Student: The target is a pyrimidine/purine nucleoside phosphorylase from Betaproteobacteria. Its sequence is: MSITEKIDGIAVATKANVYFDGKCVSHGIQFADGTKKSVGVILPATLTFNTGAPEVMEGVAGSCRVRLKGPDGEPGEWKTYGAGQSFDVPGNSSFDIEVSGEPYHYICHFG

The binder is an antibody Fv, starting as: VH: QVQLKESGPGLVAPSQSLSITCTVSGFPLTEWPVHWVRQPPGKGLEWLGVIDYNGYARYNSALMSRLSINRDNSKSQVFLKLNSLQTDDTAIYYCARQWGRHGEGYDYWGQGTLVTVSA VL: DIQMTQSPASLSASVGETVTITCRASENIYDYLAWYQHKQGKSPQLLVYNAANLLEGVPSRFSGSGSGTQFSLKINSLQPEDFGSYYCQHLDPYRQTFGGGTKLEIK

A model of the two together, with the target as the first chain:
Amino acid sequence: MSITEKIDGIAVATKANVYFDGKCVSHGIQFADGTKKSVGVILPATLTFNTGAPEVMEGVAGSCRVRLKGPDGEPGEWKTYGAGQSFDVPGNSSFDIEVSGEPYHYICHFG
Amino acid sequence: QVQLKESGPGLVAPSQSLSITCTVSGFPLTEWPVHWVRQPPGKGLEWLGVIDYNGYARYNSALMSRLSINRDNSKSQVFLKLNSLQTDDTAIYYCARQWGRHGEGYDYWGQGTLVTVSA
Amino acid sequence: DIQMTQSPASLSASVGETVTITCRASENIYDYLAWYQHKQGKSPQLLVYNAANLLEGVPSRFSGSGSGTQFSLKINSLQPEDFGSYYCQHLDPYRQTFGGGTKLEIK
């Protein structure tokens, strides 16, 4: 597993997305070809995110537990992800993410 | 189960203020941004503004001097206020839920409320 | 500010025909464009996101295409329930701009 330590050649939206009273903060980033992603941090908390387009969450630092919404609408099992690991979230769905201790840092691929 | 409903004054005189309440159900306002959109009679849709996850609002630049958006999470309500009304503020006003945390569109809309600004 | 220009402003077609509605952006917006259907007396409905992706539940006779400054919504085999207005919308963190709309009337 490799860890993305920096991203070159991007525009950064200087207005952050601030979720849940600052427990999660992210910045939108845009590549020259128009591809959008976001980079963010989640402080210790348990949060629920709702997806439109499908997402891939790529870990950069720290760790988290994640459970996806199952096909029956009930939460699935908790799974642990850390730096260099990724998890997929279906579009038009949701996931719960729990961060304990150290902040979780990520790159979100969406679209 | 997801619903949004606008409640407004119907008729308002010029120079006064418009207040519309969007009452939502089936989702918490802390997880879903809510947008305001209006449609003047015989015209297209115009974005007015949004209130995000933390209760911060952003506005259409053409209207920002007259517009405010606030919310009460415990009552599941979002409030639109438009000051210094003119007759061209006559429109159907909608609130709509942002689809996706990166803002790919609006998936649920209220039924709309007609506001007429007339002397 | 970004201008979104839709054409045609109105369109008449028969059931079973294929129609195409276009939307032009005043600058490169990549694929950050949504399409809505808005029937008289009802609220708008999201059809397409990111230029080409249909929402679940939208009939497959609808398709979106384009990138950059030129976009299209195509409706194959037009049905009576497709009558109404259609809007494109550019969305990004700073700007939310609707096109002027296209009224689709069934002959």

What is the site like?

Tutor: It spans strands and loops, mixing aromatic, polar and charged side chains. All structures and binding effects here are inferred by computation, not observed. Binder residues carry H: or L: for the heavy or light chain, numbered sequentially along each; target residues have no prefix.

Student: H:Asn54 rests against Val18 and hydrogen-bonds to the backbones of Val18 and Asp21. Is weaker binding predicted with H:p.Asn54Phe?

Tutor: Yes, weaker binding is predicted. The ring lies against Asp21, without the earlier bonds or the Val18 contact. It may be too bulky here.

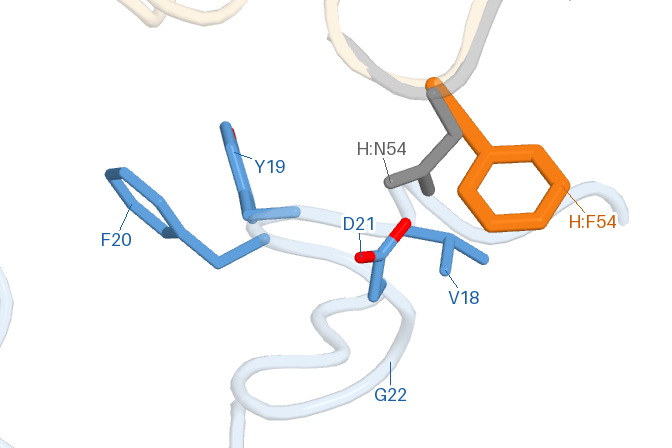
H:p.Asn54Phe, with the old side chain gray, the new one orange and target residues, including Val18 and Asp21, blue. Each close-up shows one of several predicted models, with close polar atoms joined by dashes; the description keeps to bonds found in a majority of the models.

Student: H:Gly100 only grazes Asn50, Thr51 and Gly52. How does H:p.Gly100His change affinity?

Tutor: It probably lowers it sharply. No reliable bound arrangement emerges. The loop may need glycine's small size or backbone freedom.

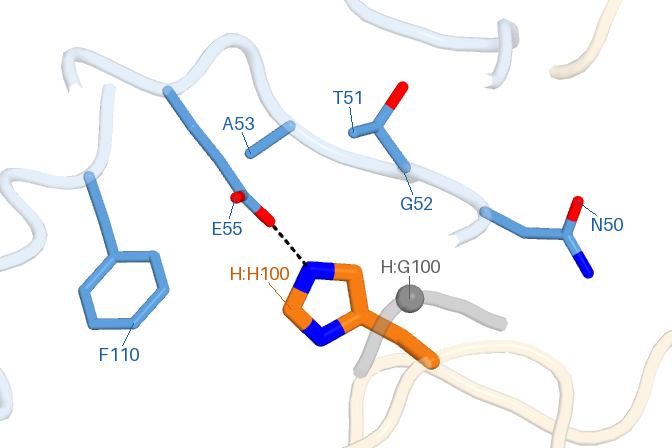
H:p.Gly100His beside target Asn50, Thr51 and Gly52.

Student: H:Arg101 lies against Phe49 and forms a salt bridge with Glu55. Could H:p.Arg101Gly, with H:p.Asn54Gln at the Val18 and Asp21 contact, tighten the hold?

Tutor: No, a far looser hold is predicted, and the binder's placement is uncertain. Losing arginine's charge and reach is a plausible cause, but the edits cannot be separated.

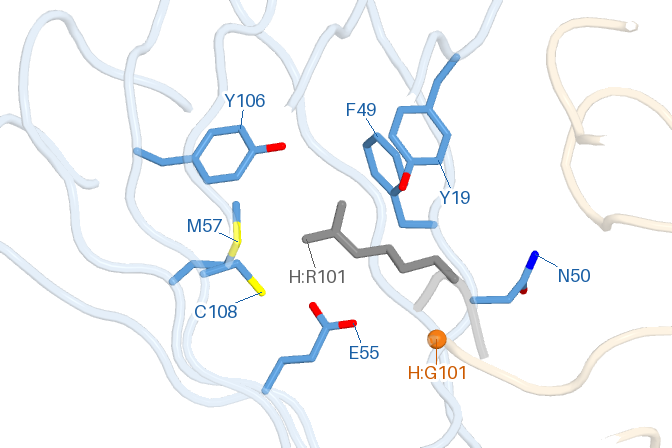
H:p.Arg101Gly, overlaid on the earlier design's pose, near target Phe49 and Glu55.

Student: Would one expect H:p.Asn54Ser, replacing that same backbone-bonding asparagine, to weaken binding?

Tutor: No, better binding is expected, making this the best design so far. Serine only brushes Val18, but Lys15 gains a salt bridge with H:Asp52 and contact with H:Tyr56, while H:Glu31 leaves Thr48. A smaller residue may let the loop settle toward Lys15, outweighing the lost hydrogen bonds.

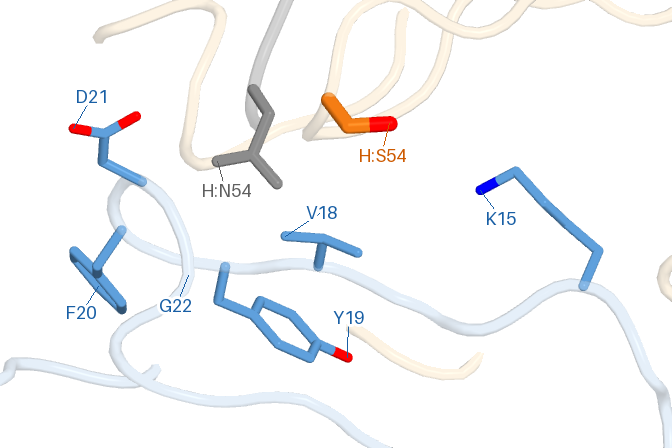
H:p.Asn54Ser near target Lys15, Val18 and Asp21.

Student: H:His102 hydrogen-bonds to Ser38 and leans on Phe110, while L:Asp92 skims Lys36. What does adding H:p.His102Asn and L:p.Asp92Ser do to affinity?

Tutor: It probably lowers it, so the pair is dropped. Asparagine keeps Phe110 but loses Ser38, and serine still skims Lys36. L:Glu56 gains a hydrogen bond to Asn92, while H:Glu104 leaves Ala53. Removing a negative charge near Lys36 might hurt, though neither edit is isolated.

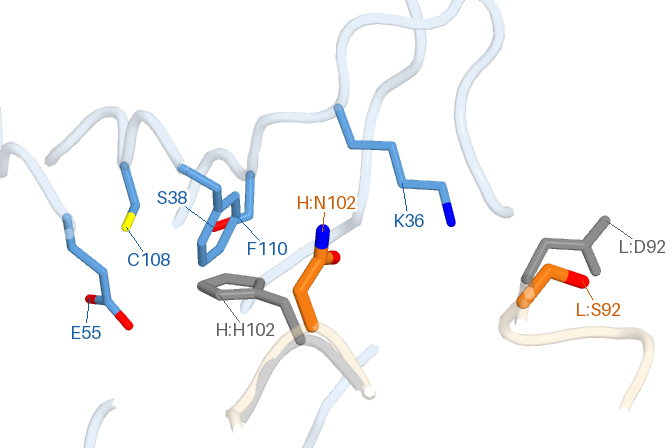
H:p.His102Asn and L:p.Asp92Ser with target Lys36, Ser38 and Phe110.

Student: L:Tyr30 covers Asp33 and Gly34, and L:Tyr94 now scarcely reaches Ala13 and Thr14. Could L:p.Tyr30Gln with L:p.Tyr94Phe give a tighter hold?

Tutor: No, the modelled hold is looser. Glutamine keeps both contacts and bonds to the Asp33 backbone, phenylalanine meets Ala13, and H:Arg101 adds packing against Glu55. These gains do not explain the decline.

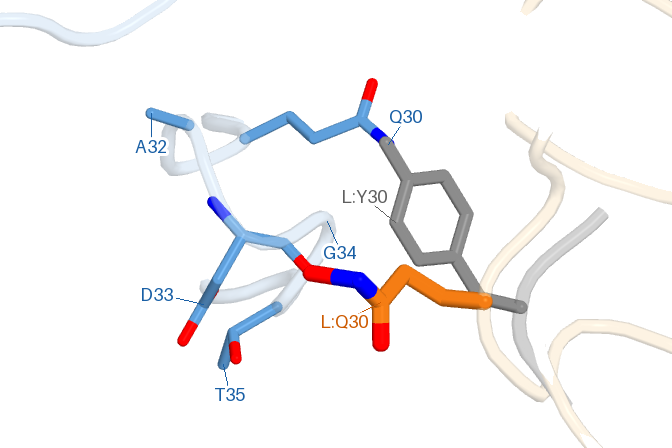
L:p.Tyr30Gln beside target Asp33 and Gly34.

Student: H:Gly100 lightly touches Thr51 and Gly52. Is the H:p.Gly100Pro design expected to bind less well than the best design so far?

Tutor: Yes, much weaker binding is predicted, with no dependable picture of the complex. Both histidine and proline add bulk and restrict the backbone, which suggests this spot needs room or flexibility.

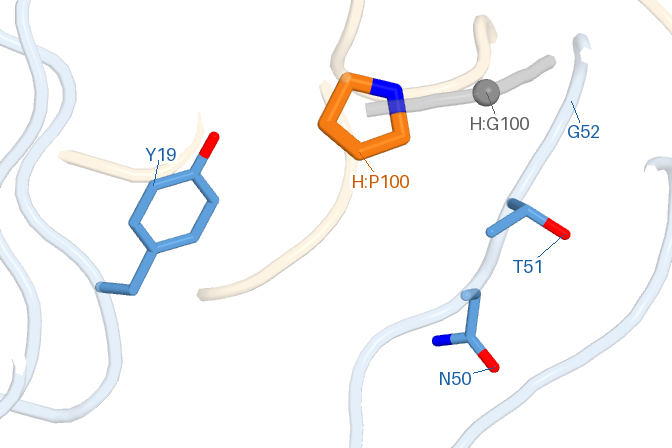
H:p.Gly100Pro, overlaid on the earlier design's pose, near target Thr51 and Gly52.

Student: H:Ser54 brushes Val18, and H:His102 contacts Ser38 and Phe110. How do H:p.Ser54Trp and H:p.His102Lys together change affinity?

Tutor: They probably lower it greatly, and the binder finds no convincing placement. Tryptophan may crowd its site, and lysine may be repelled by Lys36. Either or both could be responsible.

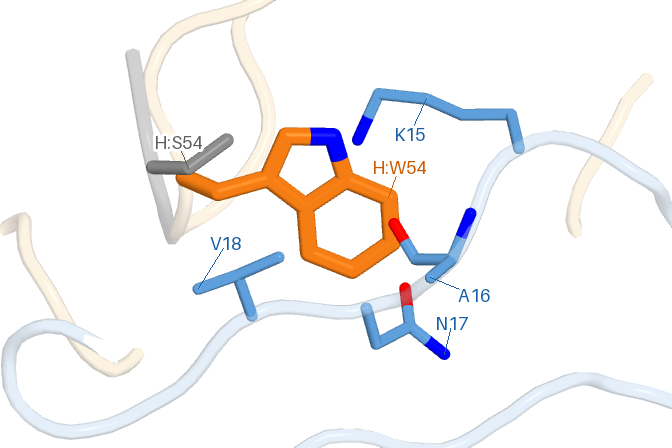
H:p.Ser54Trp, overlaid on the earlier design's pose, near target Lys15 and Val18.

Student: H:Arg101 still meets Phe49 and pairs with Glu55. Could H:p.Arg101His strengthen the hold?

Tutor: No, a much looser hold is predicted. Histidine hydrogen-bonds to Glu55 and the Asn50 backbone, but the salt bridge and Phe49 contact disappear, as does the bond from H:His102 to Ser38. Shorter and mostly neutral, histidine seems a poor substitute for a long cation.

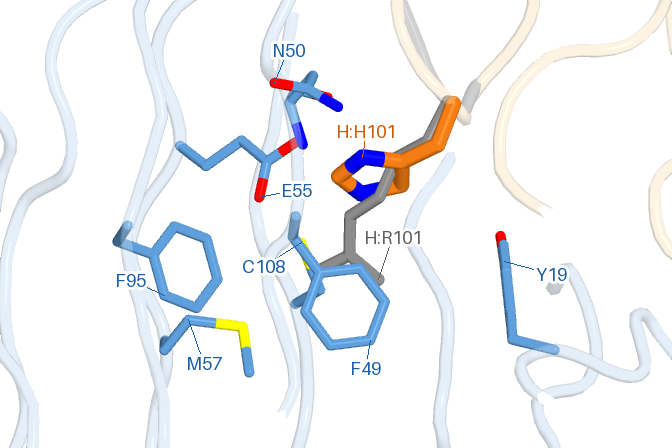
H:p.Arg101His among target Phe49, Asn50 and Glu55.

Student: Take H:p.His102Asn, at the Ser38 and Phe110 contact, with L:p.Tyr94Phe, at the fringe of Ala13 and Thr14. Is weaker binding predicted?

Tutor: No, better binding is predicted, and both join H:Ser54 in the best design so far. Asparagine retains Phe110 without the Ser38 bond, and phenylalanine sits against Ala13, plausibly a good nonpolar match. H:Trp99 loses packing with Asn92, and H:Glu104 with Ala53, so contacts explain the gain poorly. Neither edit earns sole credit, but their earlier partners, L:p.Asp92Ser and L:p.Tyr30Gln, now look like the liabilities.

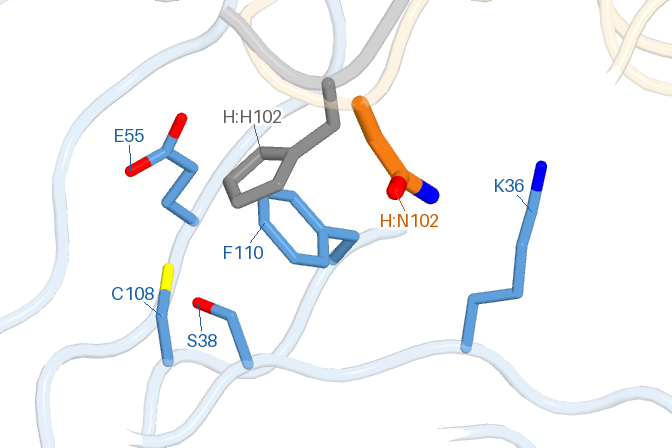
H:p.His102Asn near target Lys36, Ser38 and Phe110.

Student: H:Tyr53 rests against Tyr19. How does H:p.Tyr53Lys affect affinity?

Tutor: It probably lowers it steeply, leaving no trustworthy bound structure. A flexible, charged chain presumably cannot replace the contact between two aromatic rings.

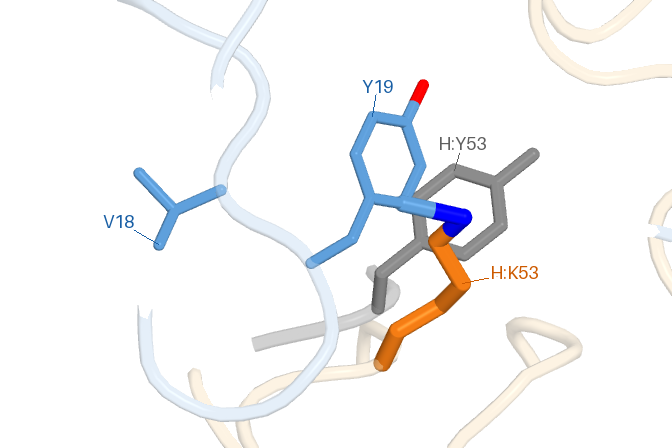
H:p.Tyr53Lys beside target Val18 and Tyr19.

Student: H:Gly103 makes no lasting contact with the target. Could H:p.Gly103Asp tighten the hold?

Tutor: Yes, a tighter hold is predicted, and the edit is kept. Aspartate forms a salt bridge with Lys36. New hydrogen bonds also link H:Arg101 to Tyr19, the H:Asn102 backbone to Lys36, and H:Glu104 to the Ala53 backbone. The charge pair may anchor the whole loop without sacrificing an existing contact.

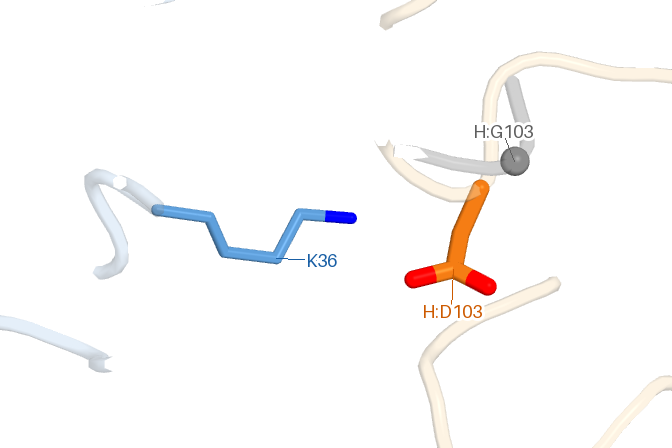
H:p.Gly103Asp with target Lys36.

Student: L:Tyr30 covers Asp33 and Gly34. L:Tyr32 lies against Gly34 and Lys36, and hydrogen-bonds to Gln30 and the Gly34 backbone. Would one expect L:p.Tyr30Ala with L:p.Tyr32Lys to bind less well?

Tutor: Yes, far weaker binding is expected. Alanine hardly reaches Gly34, and lysine keeps only the Lys36 contact, bringing like charges together. Lost ring surface, lost bonds and repulsion may all contribute, in unknown shares.

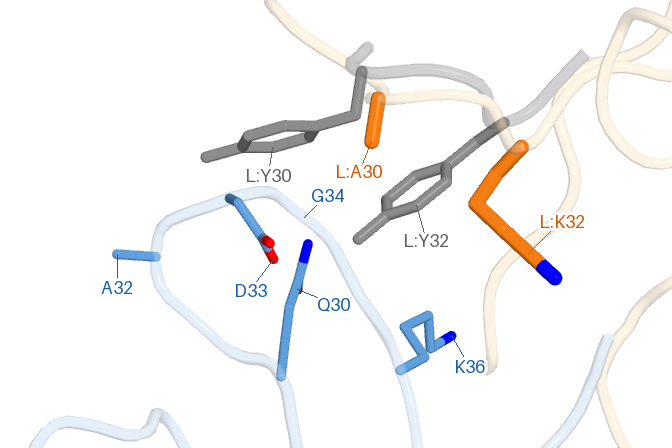
L:p.Tyr30Ala and L:p.Tyr32Lys with target Gln30, Asp33, Gly34 and Lys36.

Student: How does H:p.Tyr53Gly, at the Tyr19 contact, change affinity?

Tutor: It probably lowers it greatly. Glycine merely grazes Val18, H:Arg101 loses its bond to Tyr19, and H:Glu104 lets go of Ala53. The ring may therefore support the interface beyond its own contact.

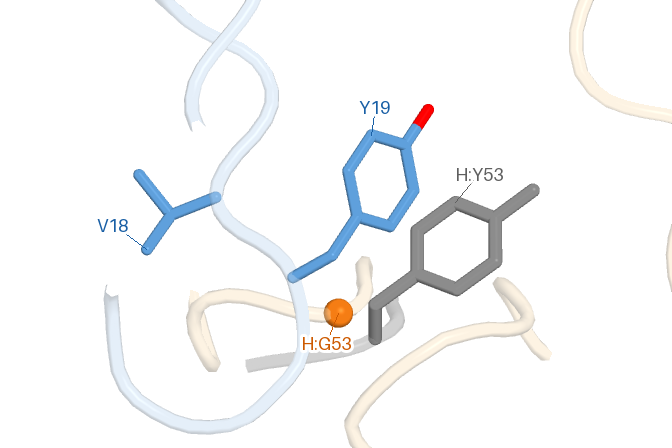
H:p.Tyr53Gly near target Val18 and Tyr19.

Student: Could H:p.Tyr53Arg, replacing the same ring against Tyr19, give a tighter hold?

Tutor: No, the computed hold is far looser, with no well-defined complex. Lysine, glycine and arginine all fare badly, so the missing ring is a likelier common cause than charge.

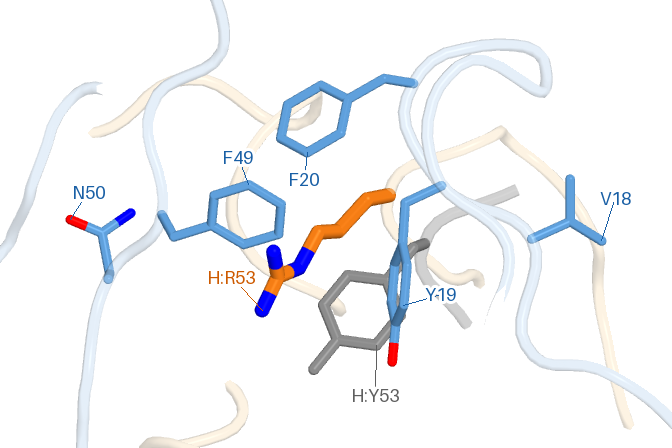
H:p.Tyr53Arg among target Val18, Tyr19 and Phe20.

Student: Which design is best overall?

Tutor: The one carrying H:p.Asn54Ser, H:p.His102Asn, H:p.Gly103Asp and L:p.Tyr94Phe. It is predicted to bind far better than the start, with a confidently modelled interface. Its sequence is: VH: QVQLKESGPGLVAPSQSLSITCTVSGFPLTEWPVHWVRQPPGKGLEWLGVIDYSGYARYNSALMSRLSINRDNSKSQVFLKLNSLQTDDTAIYYCARQWGRNDEGYDYWGQGTLVTVSA VL: DIQMTQSPASLSASVGETVTITCRASENIYDYLAWYQHKQGKSPQLLVYNAANLLEGVPSRFSGSGSGTQFSLKINSLQPEDFGSYYCQHLDPFRQTFGGGTKLEIK

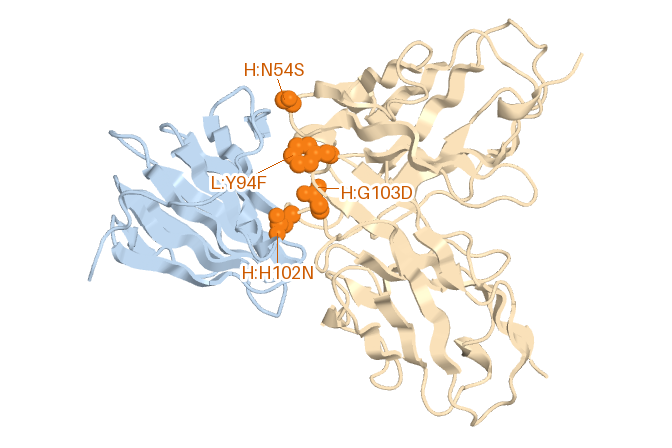
The whole final complex, with the target pale blue, the binder pale orange and side chains that differ from the start as orange spheres.

Student: What does this target want from a binder?

Tutor: The predictions favor an aromatic ring at H:53 against Tyr19, a long cation at H:101 reaching Phe49 and Glu55, and an acid at H:103 pairing with Lys36. They also favor glycine at H:100 and a small residue at H:54, with neighbouring H:Asp52 and H:Tyr56 engaging Lys15.

On the evidence of paired edits only, they prefer H:Asn102 with L:Phe94, retaining L:Asp92, and keeping L:Tyr30 and L:Tyr32 around Gly34. H:Glu31, H:Trp32, H:Trp99 and L:Tyr49 also line the modelled interface, but their alternatives are untested.

The predictions argue against bulk at H:54 or H:100, stripping the ring from H:53, shortening H:Arg101 and, more tentatively, placing positive charge beside Lys36.